# A minibinder for a Methylotuvimicrobium condensation domain

Our target is a condensation domain-containing protein from Methylotuvimicrobium buryatense.

Target sequence: MAPSRNASIPLSYAQQRLWFLDQLEPDNPFYNIPVALRLTGRLDLAALTQSFAAIVNRHEILRTVFETGSDGVAVQTVRPNLAVEMEHIDLTGLEPGQDAAWQALCRQEAAKPFDLRNGPLIRARLLRLRDSAEQQDAVLLLTMHHIVR

Starting binder: LYYDLKDKDGALNEAYFKYELFKKYNGKIDDPKLRKNLKKLAKDAVEIMLKVLKDPKKAEEFLEEFMNADPDYRDVYFEYLRKKIEEELKNQ

Predicted structure:
Amino acid sequence: MAPSRNASIPLSYAQQRLWFLDQLEPDNPFYNIPVALRLTGRLDLAALTQSFAAIVNRHEILRTVFETGSDGVAVQTVRPNLAVEMEHIDLTGLEPGQDAAWQALCRQEAAKPFDLRNGPLIRARLLRLRDSAEQQDAVLLLTMHHIVR
Amino acid sequence: LYYDLKDKDGALNEAYFKYELFKKYNGKIDDPKLRKNLKKLAKDAVEIMLKVLKDPKKAEEFLEEFMNADPDYRDVYFEYLRKKIEEELKNQ
């Protein structure tokens, strides 16, 4: 078992600005970075899920939380065991012409605030639109908070 | 914080960023922890000007603006900074 990363460390200049603004307006999605990727063809969902998990495991900032102490000092701490799972949403029951329903989910995902105190700082959602043996059609939604950049 | 201030332009930008946060939000924050966080940022702005940029006149300008705008900025540490600034101005 790797040693716990219990040490708090100071914030960078850019992190200080974003953390202060998050404390001021915690529900403001302005600093979300959303990406939507349309995926078609033969999809290996296990490989996709494993790739996302590897990215989260490789990049400690995606599992970092932020806090301001009673003395007003801001710190960040890596949470080595913070779980980040790709959410799978089955939309294969939608009929052609019902694109507004999953497009609304994309907008809702992009606007969902992050909790910088508890993390994580990345979300992934896979919207499955078609799922036949020969043709799959999905939208991968990835959203990060700007503080990880 | 120290390595973020390796060059004078970076240190100047950080000091003014923190000064600007004070100007925008002082008096507008209900959360006591966030008020203290802002106060720490304002303190950093003065300390960067005084100790890193060696500009006690600008440090004095920041400090006096903070103390005049909000009595909460007249505590023991801000009074200590004022004395340090006065010493640096005499040594110039």

Every structure and binding effect here is computed; nothing has been measured.

## The helices facing target Phe20

Let's begin with F17R/N37Q. In the starting design, our baseline, binder Phe17 rests against target Arg17, while binder Asn37 touches target Thr68 and hydrogen-bonds to Gln23 and the Gly72 backbone. The mutant comes out far behind in the prediction, with no reliable binding position. Arginine facing arginine may repel, though the longer glutamine could also fit badly.

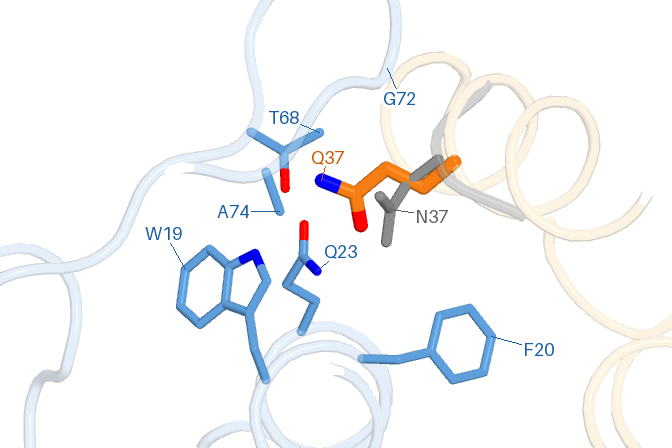
N37Q near target Trp19, Gln23, Thr68 and Gly72, with the old side chain gray, the new one orange and target residues blue. Each close-up shows one of several predicted models, with close polar atoms joined by dashes; a bond that most other predictions lack is treated as absent in the text.

Now take Y25I/L34Y. Binder Tyr25 and Leu34 both lean on target Phe20 and Leu24, and Leu34 also reaches Gln23. The prediction puts this pair far behind and cannot place the binder with confidence. Both swaps keep hydrophobic bulk, so perhaps this patch is particular about shape.

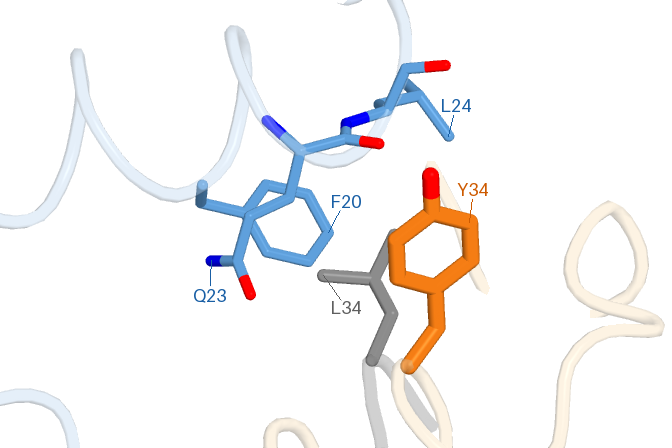
L34Y beside target Phe20, Gln23 and Leu24.

L38Y/L41M changes two second-helix leucines that press against target Phe20. It lands far behind, without a dependable pose. Tyrosine may crowd the ring, or flexible methionine may hold it less snugly.

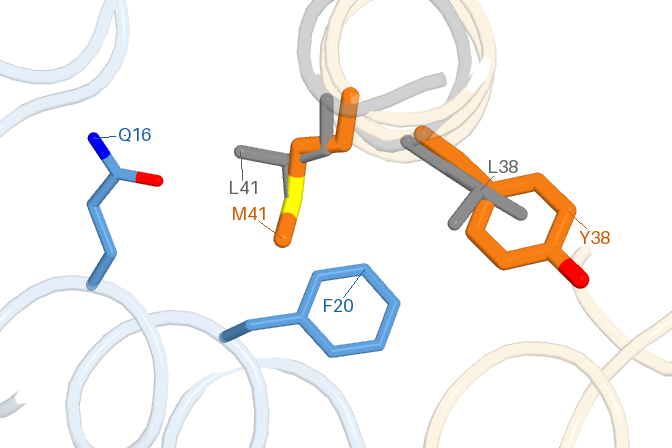
L38Y and L41M with target Gln16 and Phe20.

In E14I/Y25W, the binder swaps the glutamate touching target Tyr13 and the tyrosine covering target Phe20 and Leu24. This mutant falls far behind, and where it would sit is unclear. Tryptophan could be too large here, although branched isoleucine may also suit its helix position poorly.

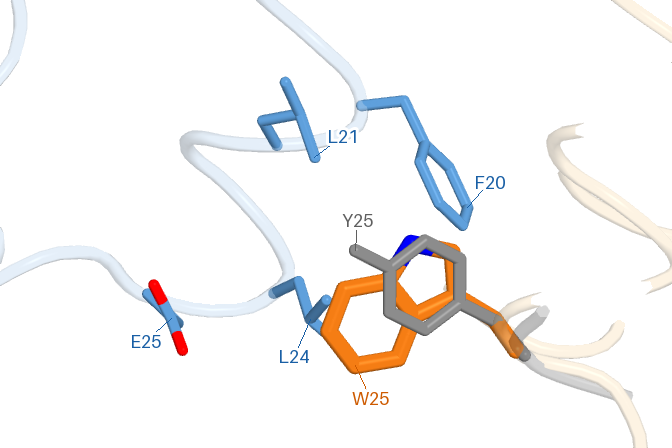
Y25W near target Phe20, Leu21, Leu24 and Glu25.

## Around target Tyr13, Gln16 and Trp19

Next comes L1T/E14N. Binder Leu1 only grazes target Pro10 and Gln16, and binder Glu14 lies against target Tyr13. The prediction is about level, so we keep the baseline. Thr1 makes no lasting contact, while Asn14 still meets Tyr13, suggesting that this design can manage without a charge at 14.

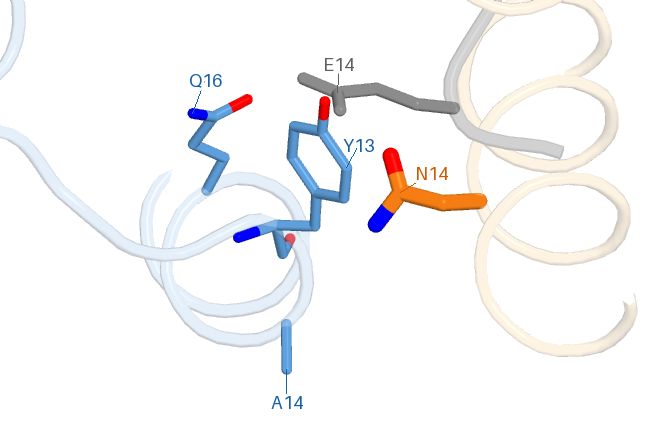
E14N with target Tyr13, Ala14 and Gln16.

K18H/L41G replaces binder Lys18, which hydrogen-bonds to target Gln16, and Leu41, which contacts target Phe20. The mutant trails far behind, with no trustworthy pose. Glycine removes the side chain and tends to loosen helices, a plausible cost that we cannot separate from the histidine's effect.

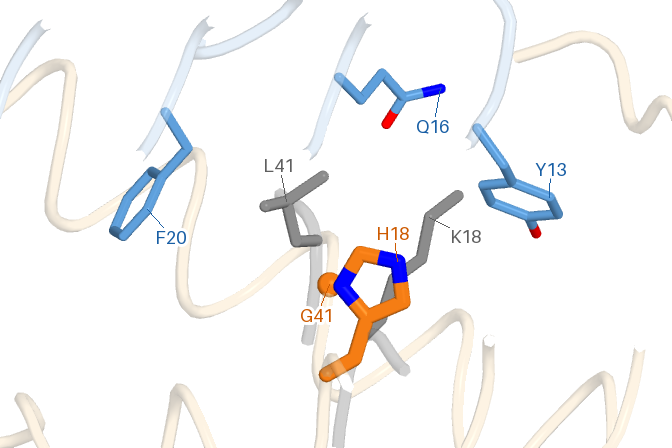
K18H and L41G near target Tyr13, Gln16 and Phe20.

Consider K18Q/N37L. Binder Lys18 bonds to target Gln16, and binder Asn37 to target Gln23 and the Gly72 backbone. This pair comes out far ahead in the prediction and becomes the baseline. Gln18 hydrogen-bonds to the backbone of target Tyr13, and Leu37 nestles against target Trp19 and Gln23. Elsewhere, binder Lys40 picks up target Gln16, and binder Glu47 bonds to Tyr13. Covering tryptophan with leucine may be worth more than the old hydrogen bonds, but either swap could drive the gain.

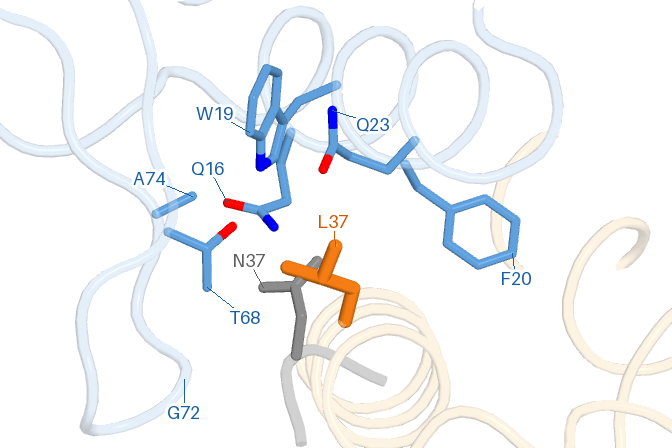
N37L among target Trp19, Phe20, Gln23, Thr68 and Gly72.

L5F/Y73I changes two binder loop residues, neither in regular contact with the target. The mutant moves ahead, and we carry both swaps forward. Phe5 now meets target Tyr13, Ile73 stays off the interface, and binder Leu21 loses target Phe20. Aromatic packing is a reasonable explanation, although an indirect effect from position 73 remains possible.

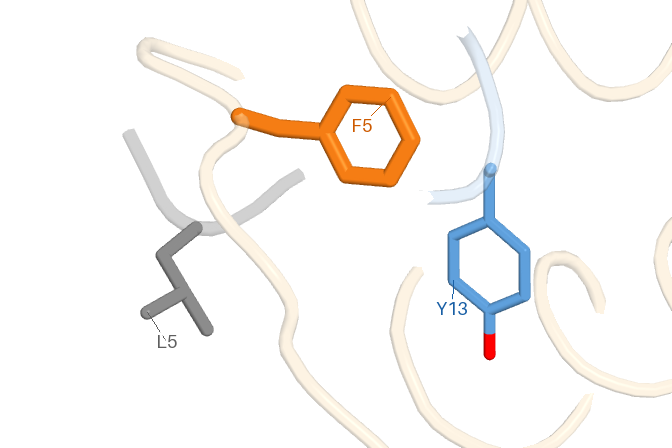
L5F next to target Tyr13.

With L34H/L37H, histidines replace binder Leu34, on target Phe20, Gln23 and Leu24, and Leu37, now on target Trp19 and Thr68. The prediction drops far behind the baseline. His34 retains only Gln23, while His37 touches Trp19 and Phe20 and bonds to target Gln16. Other contacts shift, including binder Tyr25 leaving Phe20. The new polar contacts probably cannot repay the lost hydrophobic packing.

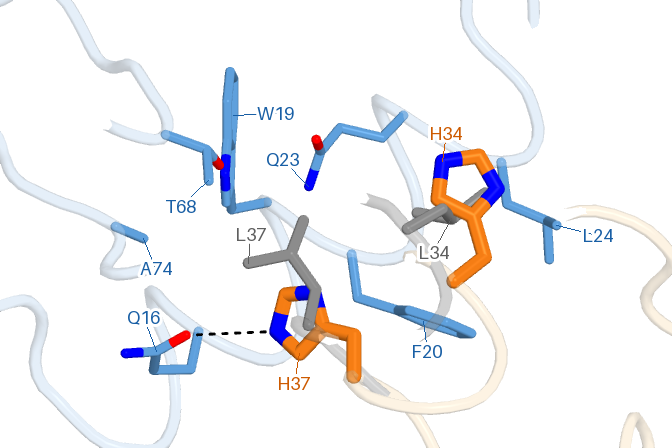
L34H and L37H with target Gln16, Trp19, Phe20, Gln23 and Leu24.

## Target Arg17 and its neighbors

F17D/L38I alters the binder's ring against target Arg17 and one of its leucines against target Phe20. This one comes out behind. Yet Asp17 forms a salt bridge with Arg17, Ile38 keeps Phe20, and binder Leu37 gains that ring too. The contacts don't explain the loss; possibly aspartate and isoleucine support the helices less well.

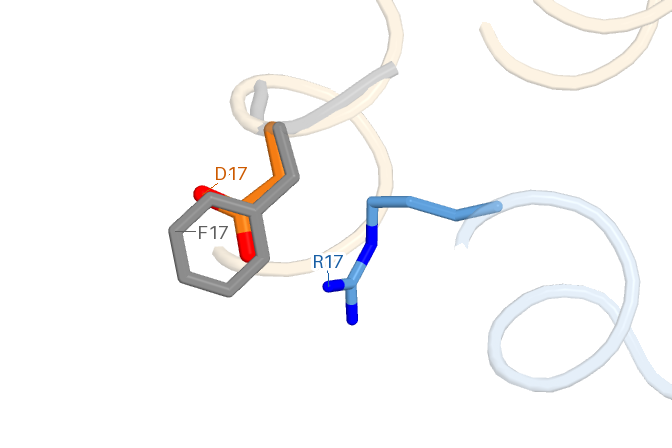
F17D facing target Arg17.

Now for E14R/K40A. In the current baseline, binder Glu14 touches target Tyr13 and Ala14 and forms a salt bridge with Arg17, while binder Lys40 lies on target Gln16. The mutant ends up far behind. It docks differently, with Arg14 against target Phe30 and Tyr31, and Ala40 just brushing Arg17. A positive charge near target Arg17 may disfavor the earlier pose, though losing the lysine could contribute.

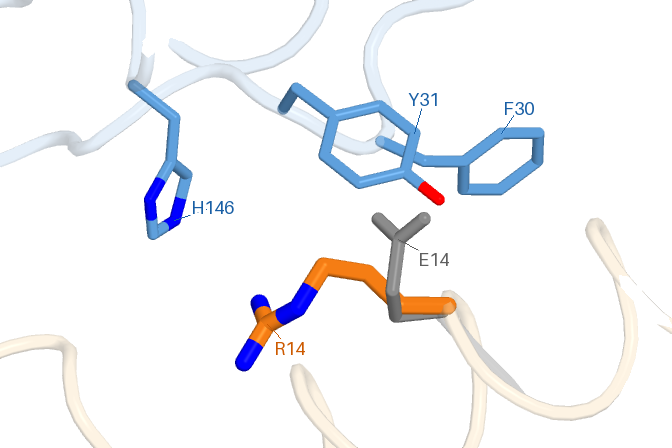
E14R with target Phe30, Tyr31 and His146.

F5L/L37K restores leucine where binder Phe5 meets target Tyr13, and puts lysine where Leu37 meets target Trp19 and Thr68. The prediction places it behind. Leu5 still reaches Tyr13, but Lys37 trades its position's former partners for target Phe20. Among other shifts, binder Tyr25 loses Phe20 and binder Glu14 loses packing with target Arg17. A charged side chain likely suits the Trp19 surface poorly, and the missing ring at 5 may matter too.

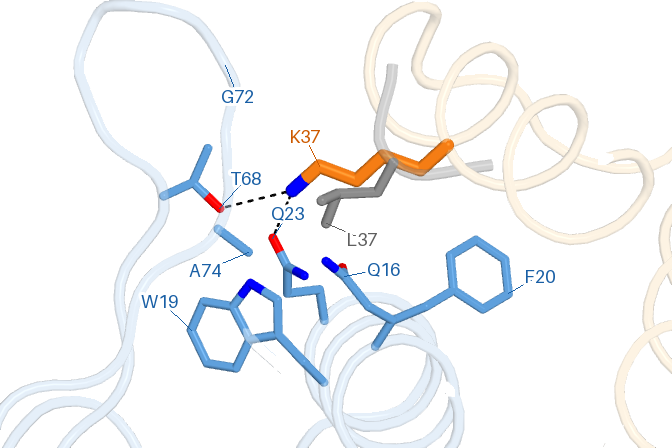
L37K near target Trp19, Phe20, Gln23 and Thr68.

## The Phe20 patch and its rim

In I29M/L34Q, both original binder residues touch target Phe20, with Leu34 also contacting Gln23 and Leu24. The result is far behind, and no convincing pose emerges. Tyrosine, histidine and glutamine at 34 have each accompanied a large loss, which suggests a need for leucine's nonpolar shape, although none was tried alone.

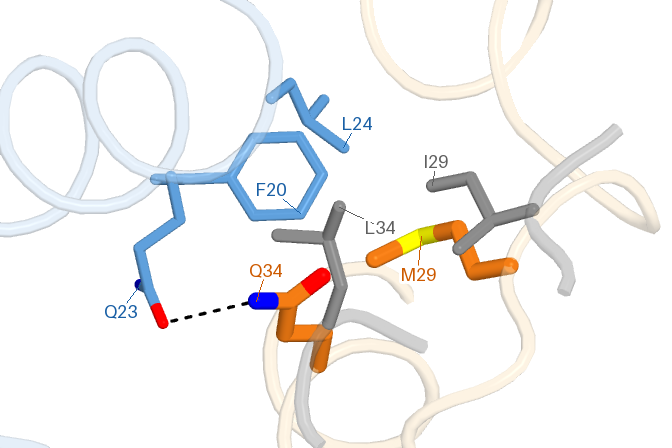
I29M and L34Q around target Phe20, Gln23 and Leu24.

K36N/L41Y swaps binder Lys36, against target Gly72, and Leu41, against target Gln16 and Phe20. Here the prediction falls far behind, leaving the binder's placement uncertain. Alongside the methionine and glycine mutants, this hints that position 41 needs a close fit, though the accompanying swaps could share the blame.

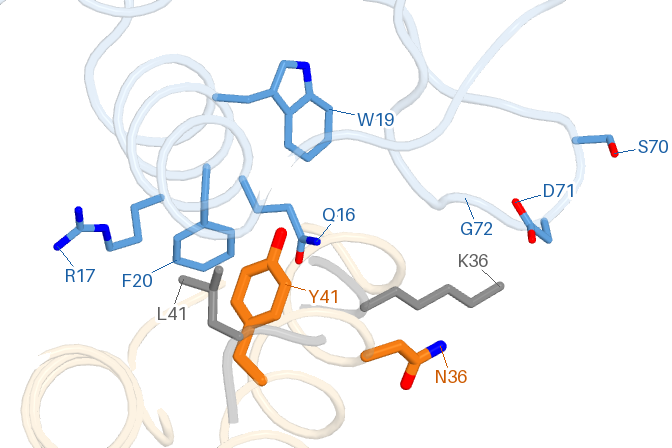
K36N and L41Y near target Gln16, Phe20, Asp71 and Gly72.

## The binder's N-terminal loop and target Tyr13

Y3F/F17Q changes binder Tyr3, which skims target Tyr13, and Phe17, which rests on target Arg17. The mutant comes out roughly even, and the baseline stays. Phe3 remains peripheral, and Gln17 keeps the Arg17 contact. Position 17 apparently accepts a neutral side chain without a ring.

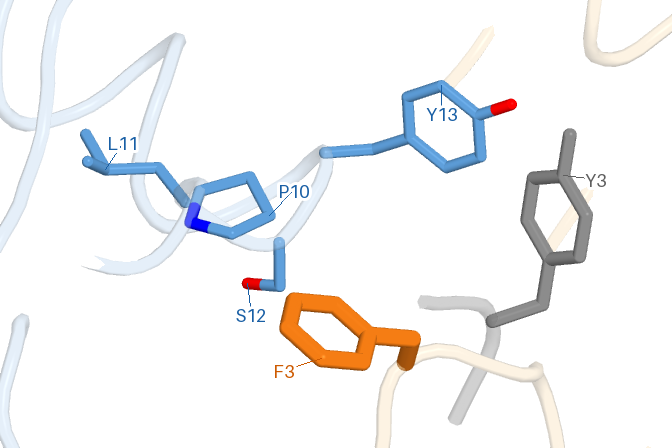
Y3F beside target Pro10, Leu11, Ser12 and Tyr13.

Take D4E/D44N. Binder Asp4 has no persistent target contact, and binder Asp44 sits against target Tyr13. The pair pulls ahead in the prediction and becomes the baseline. Glu4 touches target Ser12 and Tyr13 and hydrogen-bonds to the backbone of Tyr13 and Ala14. Asn44 keeps Tyr13 and adds a bond to target Gln16, which binder Lys40 no longer touches. Glutamate's extra length probably lets it reach backbone NH groups at the start of the target helix, while asparagine offers a donor that aspartate lacks. Either could account for the gain.

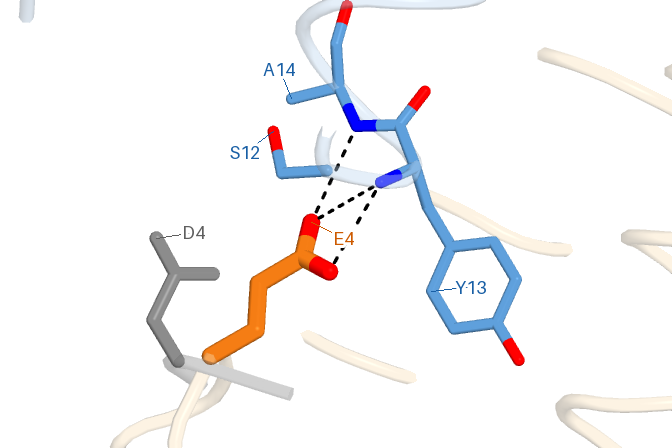
D4E with target Ser12, Tyr13 and Ala14.

## The interface as a whole

The best design carries D4E/L5F/K18Q/N37L/D44N/Y73I. It comes out far ahead of the start in the prediction, with a confidently modelled interface.

Final binder: LYYEFKDKDGALNEAYFQYELFKKYNGKIDDPKLRKLLKKLAKNAVEIMLKVLKDPKKAEEFLEEFMNADPDIRDVYFEYLRKKIEEELKNQ

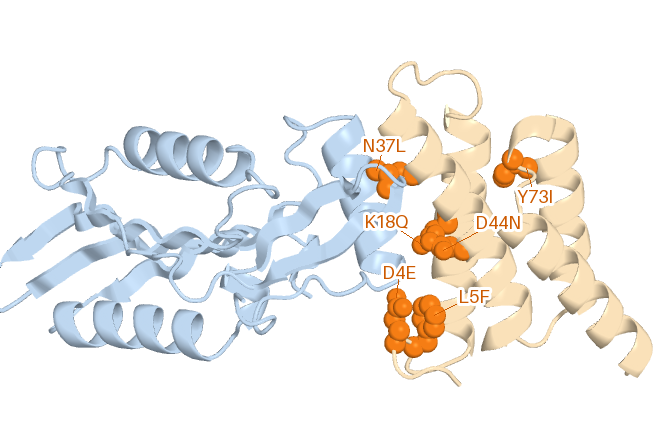
The whole final complex, with the target pale blue, the binder pale orange and the side chains changed from the start as orange spheres.

So what does this target want? Because the swaps came in pairs, our reading of each position is an inference. The predictions favor a fitted hydrophobic cover for target Phe20, made by binder Tyr25, Ile29, Leu34, Leu38 and Leu41, with another leucine at 37 against target Trp19.

Around target Tyr13, they favor packing from binder Phe5 and Ile48, together with well-placed polar groups: Glu4 and Gln18 for the target backbone, Glu47 for Tyr13, and Asn44 for target Gln16. Target Arg17 takes a salt bridge from binder Glu14 and packing from binder Leu21 and Phe17, where glutamine also appears acceptable.

The predictions argue against arginine at binder positions 14 and 17, polar or charged side chains at 34 and 37, and reshaping the Phe20 cover, even with other hydrophobic residues.